# Fitting a two-helix minibinder to EthD

An isoleucine on one strand of EthD, the ethyl tert-butyl ether degradation protein from Paraglaciecola, offers a binder both a greasy side chain and an accessible backbone. Our site runs from this strand across the neighboring helices, and a 75-residue minibinder lays two helices of its own against it. All structures and binding effects here are computed, not measured.

Target sequence: MENVKLVVLYPQPLDKAQFERDYVLHLDMFQQALSIPKTDELPYTVTKFVAVGDEIPKYYQMFSMFFSSMNALQKTLTSKEMQTVASDAVRISSGGAPSILIGIDG

Starting binder: SEAERERVAKRTHIQLIRQVAEAFETQIRNFQRALAAGEPGAREKLRRIRALAREFREWAERFIRELEEELRASQ

Backbone model:
Amino acid sequence: MENVKLVVLYPQPLDKAQFERDYVLHLDMFQQALSIPKTDELPYTVTKFVAVGDEIPKYYQMFSMFFSSMNALQKTLTSKEMQTVASDAVRISSGGAPSILIGIDG
Amino acid sequence: SEAERERVAKRTHIQLIRQVAEAFETQIRNFQRALAAGEPGAREKLRRIRALAREFREWAERFIRELEEELRASQ
Repeated sequence: MENVKLVVLYPQPLDKAQFERDYVLHLDMFQQALSIPKTDELPYTVTKFVAVGDEIPKYYQMFSMFFSSMNALQKTLTSKEMQTVASDAVRISSGGAPSILIGIDG
Repeated sequence: SEAERERVAKRTHIQLIRQVAEAFETQIRNFQRALAAGEPGAREKLRRIRALAREFREWAERFIRELEEELRASQ
């Protein structure tokens, strides 16, 4: 079995406060769609980027989710609920479309 | 309308799947560069990512075709 990570990078939003309000609801929608247990270790992390020095970082936020297999990734991406989640991610990302990356462990 | 919103959601879903497929292809290119630069382990990582990318692409092509048929049937 091959582990993979799905990474979503959000560019700087036009309105950070609005993005934060939207993302709370977005993440709840995602958790419900995948039946993710609220009390256990989460299979994902959310990271906010901060400036080093005076420059505004290209990305505001990173979502990273671990999948234990290709089948788990495909099953997640197949679900009907994922259509709603994907549409919502685009809607709330006011600074431009989110970027998607795939990682494998070295 | 509701129907139009559903069609937009399906198109966004297709774009998501294509973006994930492109992310796999980008990793292939990354490991090809690493191999050319002589980085240790690059050959094994390239073999692994090529296999994963092929498996994803074959699944994705079938899934996208199904969604595109649904879009055509919906007007």

The isoleucine is the target's Ile102. Each candidate makes one or two swaps in the template, the best binder so far.

## 1. F24Y

The F24Y candidate is predicted to bind far less tightly than the template. The binder's Phe24, on helix 1, sits among the target's Met70, Leu73 and Ile102. Tyrosine keeps only Met70 of these and hydrogen-bonds to the target's Gln74, and the pose shifts. A hydroxyl probably fits poorly in so nonpolar a patch.

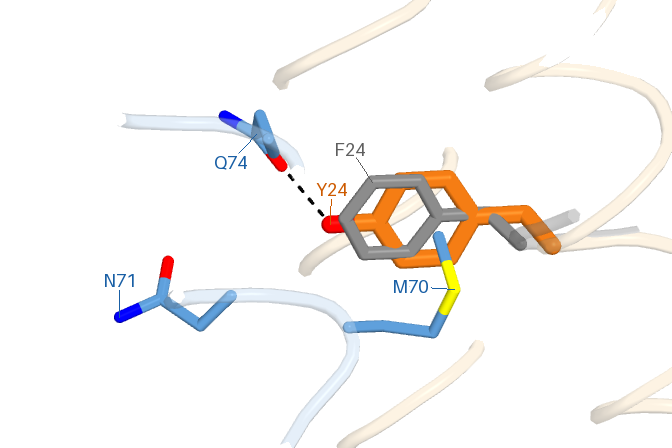
F24Y beside target Met70, Asn71 and Gln74, with the old binder laid onto the new pose, the old side chain gray, the new orange and target residues blue. Throughout, dashed lines are the polar contacts of just the one model drawn; only those that persist from model to model count as bonds in the text.

## 2. A53G

With A53G, predicted binding improves, and this becomes the template. Neither residue at this helix 2 position has a steady target contact, but the adjacent binder Leu52 now reaches the target's Val4. Glycine usually costs helix stability, so any benefit is presumably indirect, perhaps a small adjustment in packing.

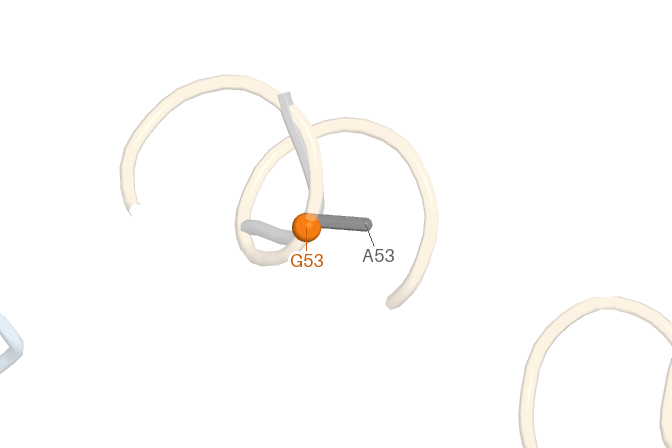
A53G, with no target residue near enough to draw.

## 3. A23M

Where A23M is made, computed affinity falls sharply. The binder's Ala23, on helix 1, lies against the target strand at Leu101 and Ile102. Methionine retains only Leu101, and the binder's Gln27 loses its hydrogen bond to the Ile102 backbone. The longer side chain seems to prop the helix off the strand.

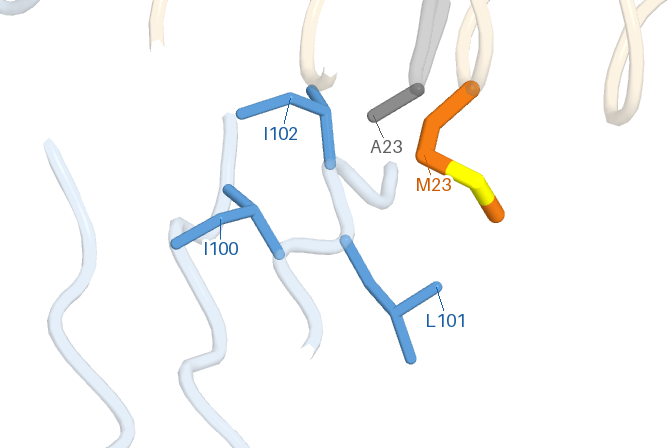
A23M with target Ile100, Leu101 and Ile102.

## 4. Q19L

The Q19L candidate binds more tightly in the prediction and replaces the template. Binder position 19, on helix 1, rests on the target's Ile100 before and after. The likely gain is in the chemistry: an isoleucine is better covered by leucine than by a polar amide.

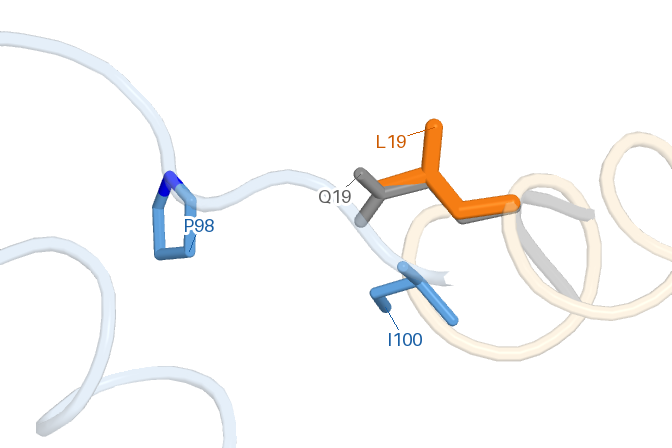
Q19L with target Pro98 and Ile100.

## 5. L52D

With L52D, modelled binding weakens. The binder's Leu52, on helix 2, touches the target's Glu2, Val4 and Met70. Aspartate holds none of them steadily, and the pose moves. A short carboxylate probably cannot replace that nonpolar packing, and Glu2 may repel it.

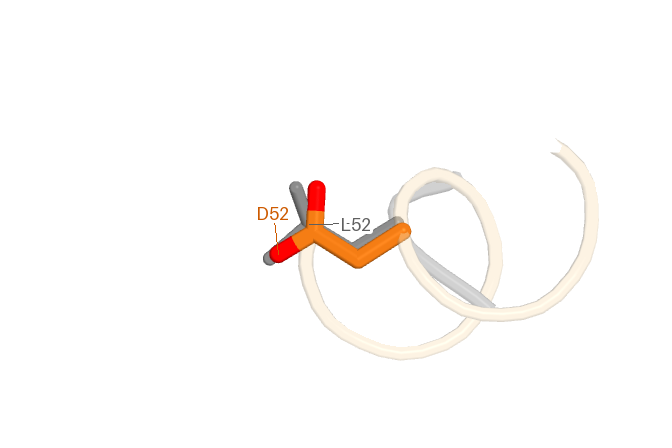
L52D, with the old binder laid onto the new pose and no target residue near enough to draw.

## 6. E55P

Where E55P is made, predicted affinity drops steeply. The binder's Glu55 leans on the target's Met70, whereas proline only grazes the target's Gln74. Proline also lacks the backbone NH that a helix needs, so it may well distort helix 2.

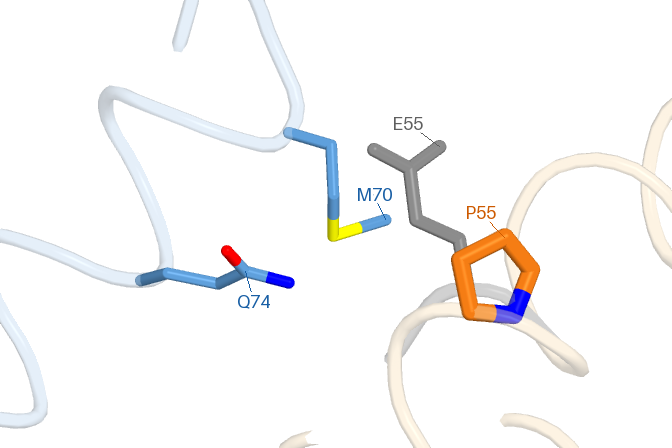
E55P with target Met70 and Gln74.

## 7. Q27R

The Q27R candidate is expected to bind much more weakly than the template. The binder's Gln27, on helix 1, hydrogen-bonds to the backbone of the target's Ile102. Arginine loses that bond and merely brushes Ile102 and Gly103. Glutamine's reach and amide geometry appear well matched to this strand.

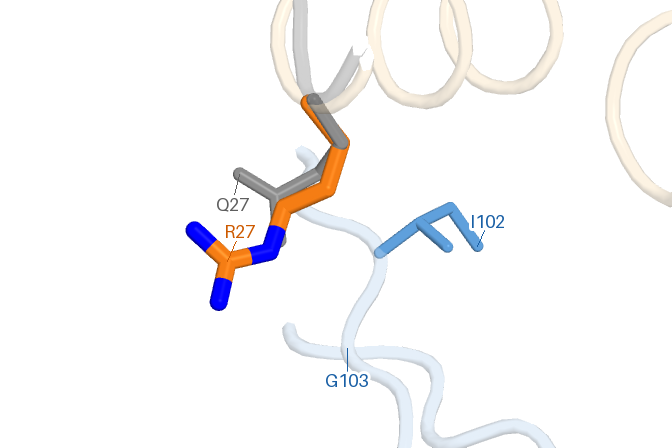
Q27R with target Ile102 and Gly103.

## 8. A9Y/A23L

With A9Y/A23L, predicted binding weakens greatly. In the template, the binder's Ala9 just reaches the target's Gln83, and Ala23 nestles against target residues Ile100 to Ile102. The candidate cannot be placed reliably, so there are no new contacts to read. Crowding at position 23 would fit A23M, but the two swaps cannot be separated.

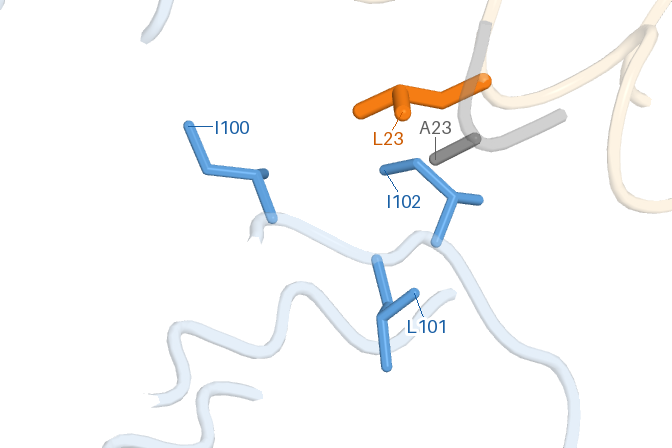
A23L with target Ile100, Leu101 and Ile102.

## 9. T12A/Q32E

Where T12A/Q32E is made, computed affinity climbs, and both swaps enter the template. On helix 1, the binder's Ala12 meets the target's Ala86 and Ser87 just as threonine did, while position 32 has no steady target contact either way. Binder His13 gains target Met82, and binder Leu16 loses target Leu77. Alanine's preference for helices may help, but neither swap can be credited alone.

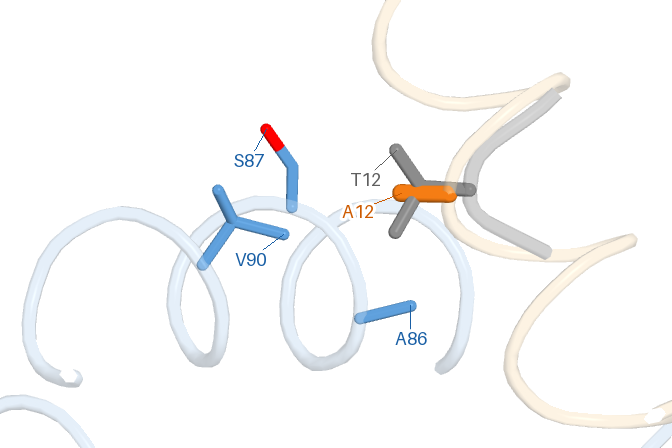
T12A with target Ala86, Ser87 and Val90.

## 10. K10E/L52A

The K10E/L52A candidate is predicted to bind less tightly than the template. Binder position 10 only skims the target's Gln83 with either charge. At binder position 52, alanine keeps the target's Met70 but gives up Glu2 and Val4. That lost packing is the likelier cause, though the pair leaves it unproven.

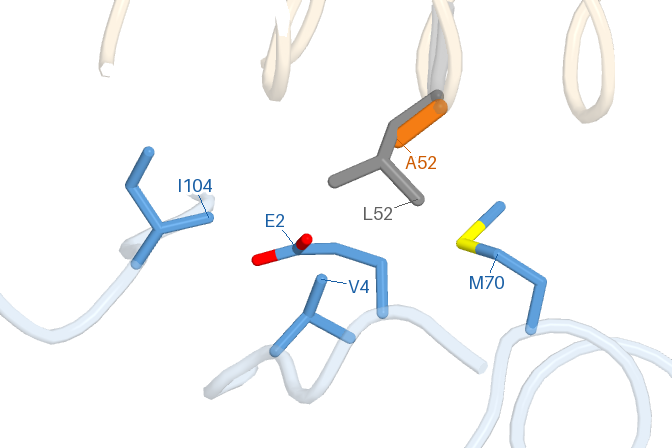
L52A with target Glu2, Val4, Met70 and Ile104.

## 11. L52R

With L52R, modelled binding declines. The binder's Arg52 keeps the target's Glu2 and Met70, reaches Ile104 and hydrogen-bonds to the Met1 backbone. However, it loses Val4, and the binder's Arg48 loses its salt bridge to Glu2. The new arginine seems to gain its contacts at its neighbor's expense.

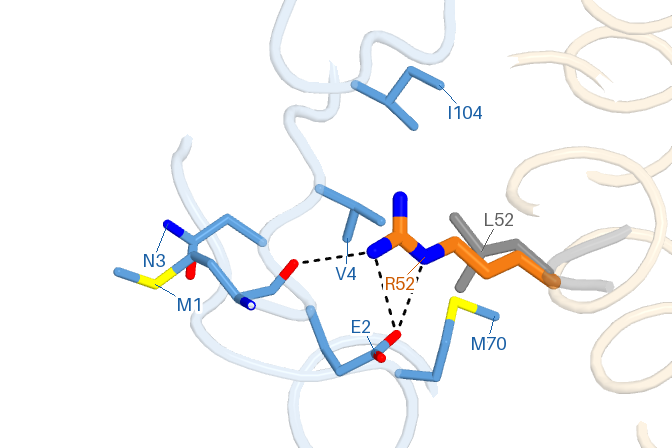
L52R with target Met1, Glu2, Asn3, Val4, Met70 and Ile104.

## 12. H13L

Where H13L is made, predicted affinity is about preserved, and the template stands. The binder's His13, on helix 1, hydrogen-bonds to the target's Gln83 and the Leu77 backbone. Leucine forgoes these bonds and lies against Gln83 and Ala86. Nonpolar contact may compensate, or the bonds may be worth little more than bonds to water.

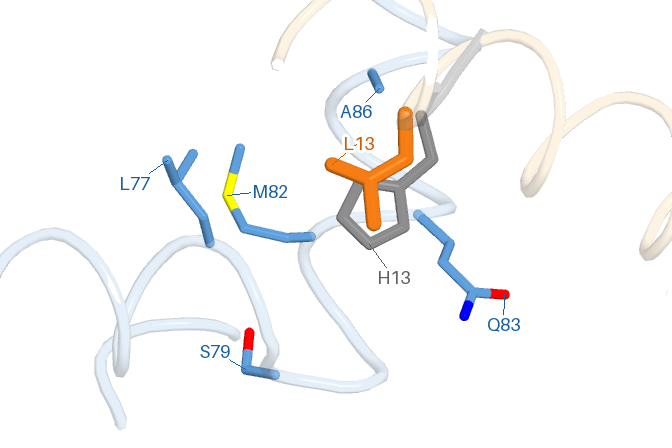
H13L with target Leu77, Ser79, Met82, Gln83 and Ala86.

## 13. W59Y

The W59Y candidate is computed to bind about as tightly as the template and is not kept. The binder's Trp59, on helix 2, covers the target's Gln74, Leu77 and Thr78. Tyrosine loses Leu77 but adds a hydrogen bond to Thr78, apparently an even trade on this partly polar surface.

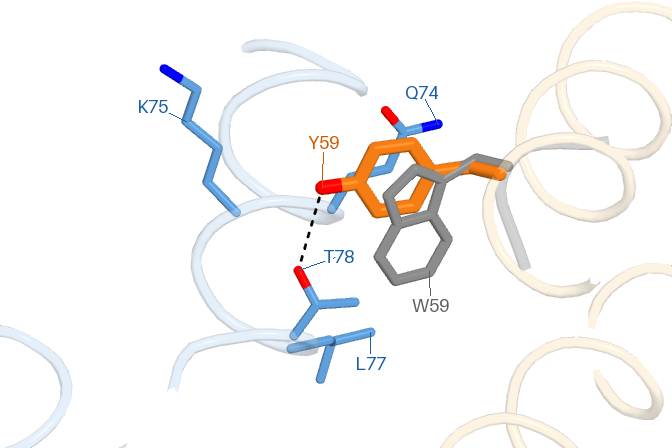
W59Y with target Gln74, Lys75, Leu77 and Thr78.

## 14. A9D/F63M

With A9D/F63M, predicted binding holds roughly steady, so the template stays. The binder's Asp9 keeps alanine's contact with the target's Gln83 and adds a hydrogen bond to Ser87. The binder's Met63 meets the target's Thr78 as phenylalanine did. Both positions may be tolerant, or their effects may cancel.

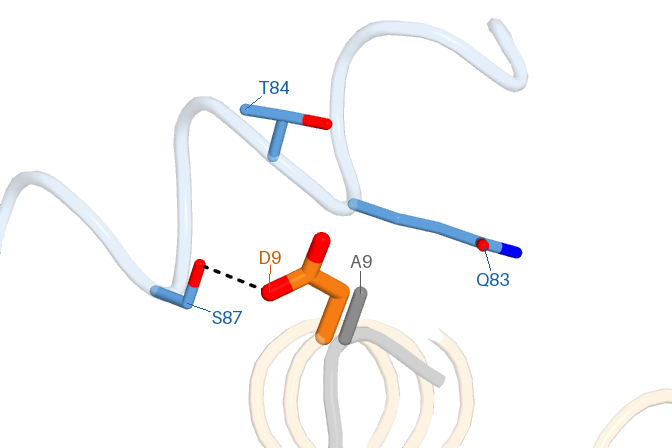
A9D with target Gln83, Thr84 and Ser87.

## 15. A23I/Q27Y

Where A23I/Q27Y is made, modelled affinity falls a long way. The binder's Ile23 keeps the target's Ile100 and Ile102 but loses Leu101, and the binder's Tyr27 scarcely reaches Ile102, with no backbone hydrogen bond. Either swap could be responsible, since enlarging each position alone was already costly.

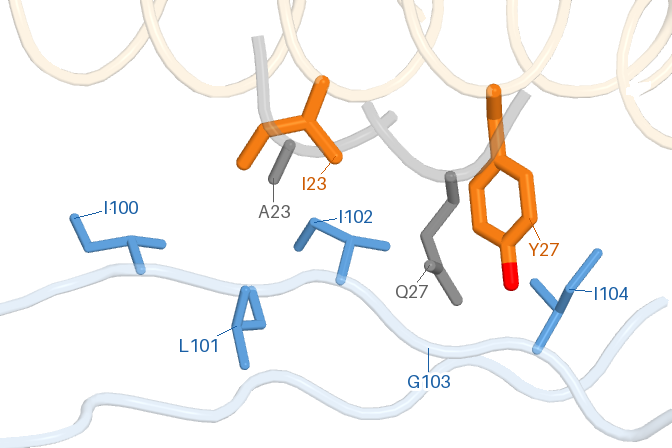
A23I/Q27Y with target Ile100, Leu101, Ile102, Gly103 and Ile104.

## 16. I17A

The I17A candidate is predicted to bind about as well as the template, which is retained. The binder's Ile17, on helix 1, touches the target's Leu77, while alanine has no steady partner. The binder's Leu16 picks up Leu77 instead, which may explain the tolerance.

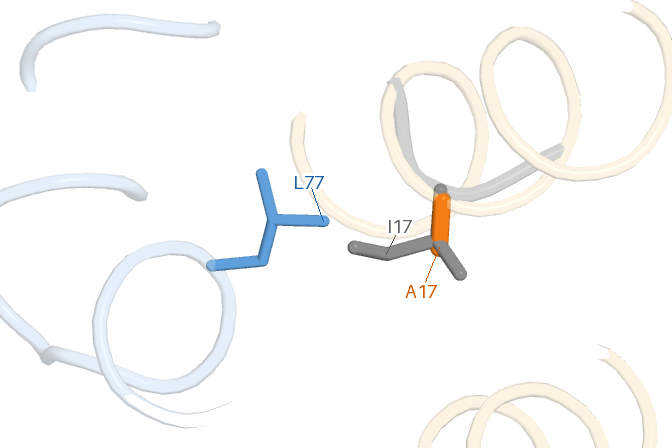
I17A with target Leu77.

## 17. F24Y

With F24Y on the current template, computed binding again weakens sharply. This time the binder's Tyr24 keeps the target's Ile102 and loses Met70 and Leu73. The geometry differs from the first candidate's, but both lose Leu73, which strengthens the inference that this patch disfavors a hydroxyl.

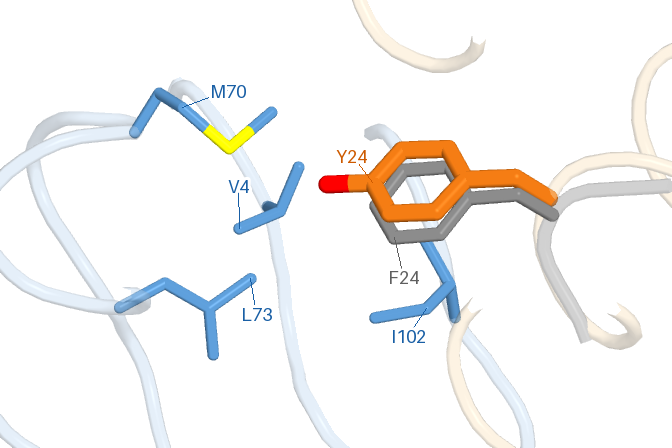
F24Y with target Val4, Met70, Leu73 and Ile102.

## 18. L52F

Where L52F is made, predicted affinity plunges. The binder's Phe52 touches the same target residues as leucine, namely Glu2, Val4 and Met70, but the binder's Phe24 loses Met70. The ring may crowd that neighbor, although the contacts hardly explain so large a loss.

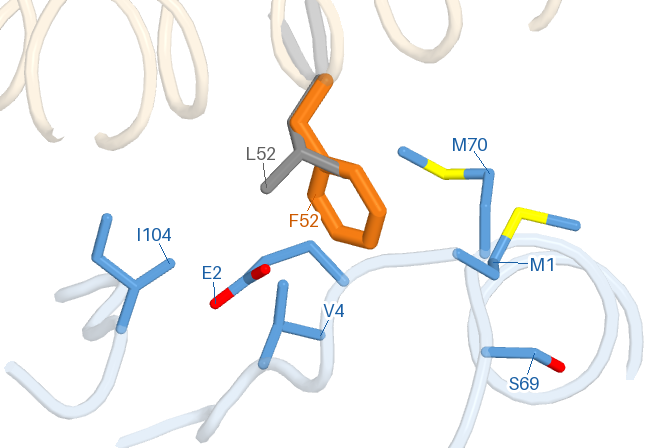
L52F with target Met1, Glu2, Val4, Ser69, Met70 and Ile104.

## What EthD wants from a binder

The best design is candidate 9, which carries T12A/Q19L/Q32E/A53G. It is predicted to bind far better than the starting binder, with a confidently modelled interface.

Final binder: SEAERERVAKRAHIQLIRLVAEAFETQIRNFERALAAGEPGAREKLRRIRALGREFREWAERFIRELEEELRASQ

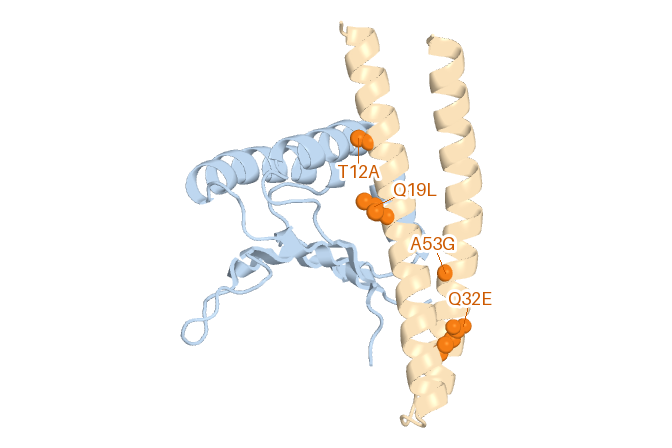
The final complex, with the target pale blue, the binder pale orange and side chains that differ from the start as orange spheres.

Along the target strand, the predictions favor a close fit from helix 1: the binder's Leu19 over Ile100, a small Ala23 against Ile100 to Ile102, and Gln27 bonded to the Ile102 backbone. Around the target's Met70, they favor a phenylalanine at binder position 24 and a leucine at 52, where smaller, charged and aromatic replacements all do worse. The binder's Arg48 pairs with the target's Glu2 and its Phe56 covers Leu73 and Leu77, though neither is swapped here.

The target's Thr78 to Ser87 stretch and the nearby Leu77 look more forgiving, with candidates altered at binder positions 9, 13, 17, 59 and 63 coming out about level. Gly53 appears to help indirectly, and Ala12 and Glu32 are supported only as a pair.

The predictions argue against bulk at binder positions 23 and 27, a hydroxyl at 24 and proline at 55 within helix 2. A new hydrogen bond is no guarantee of a predicted gain, especially when it costs packing or a neighbor's salt bridge.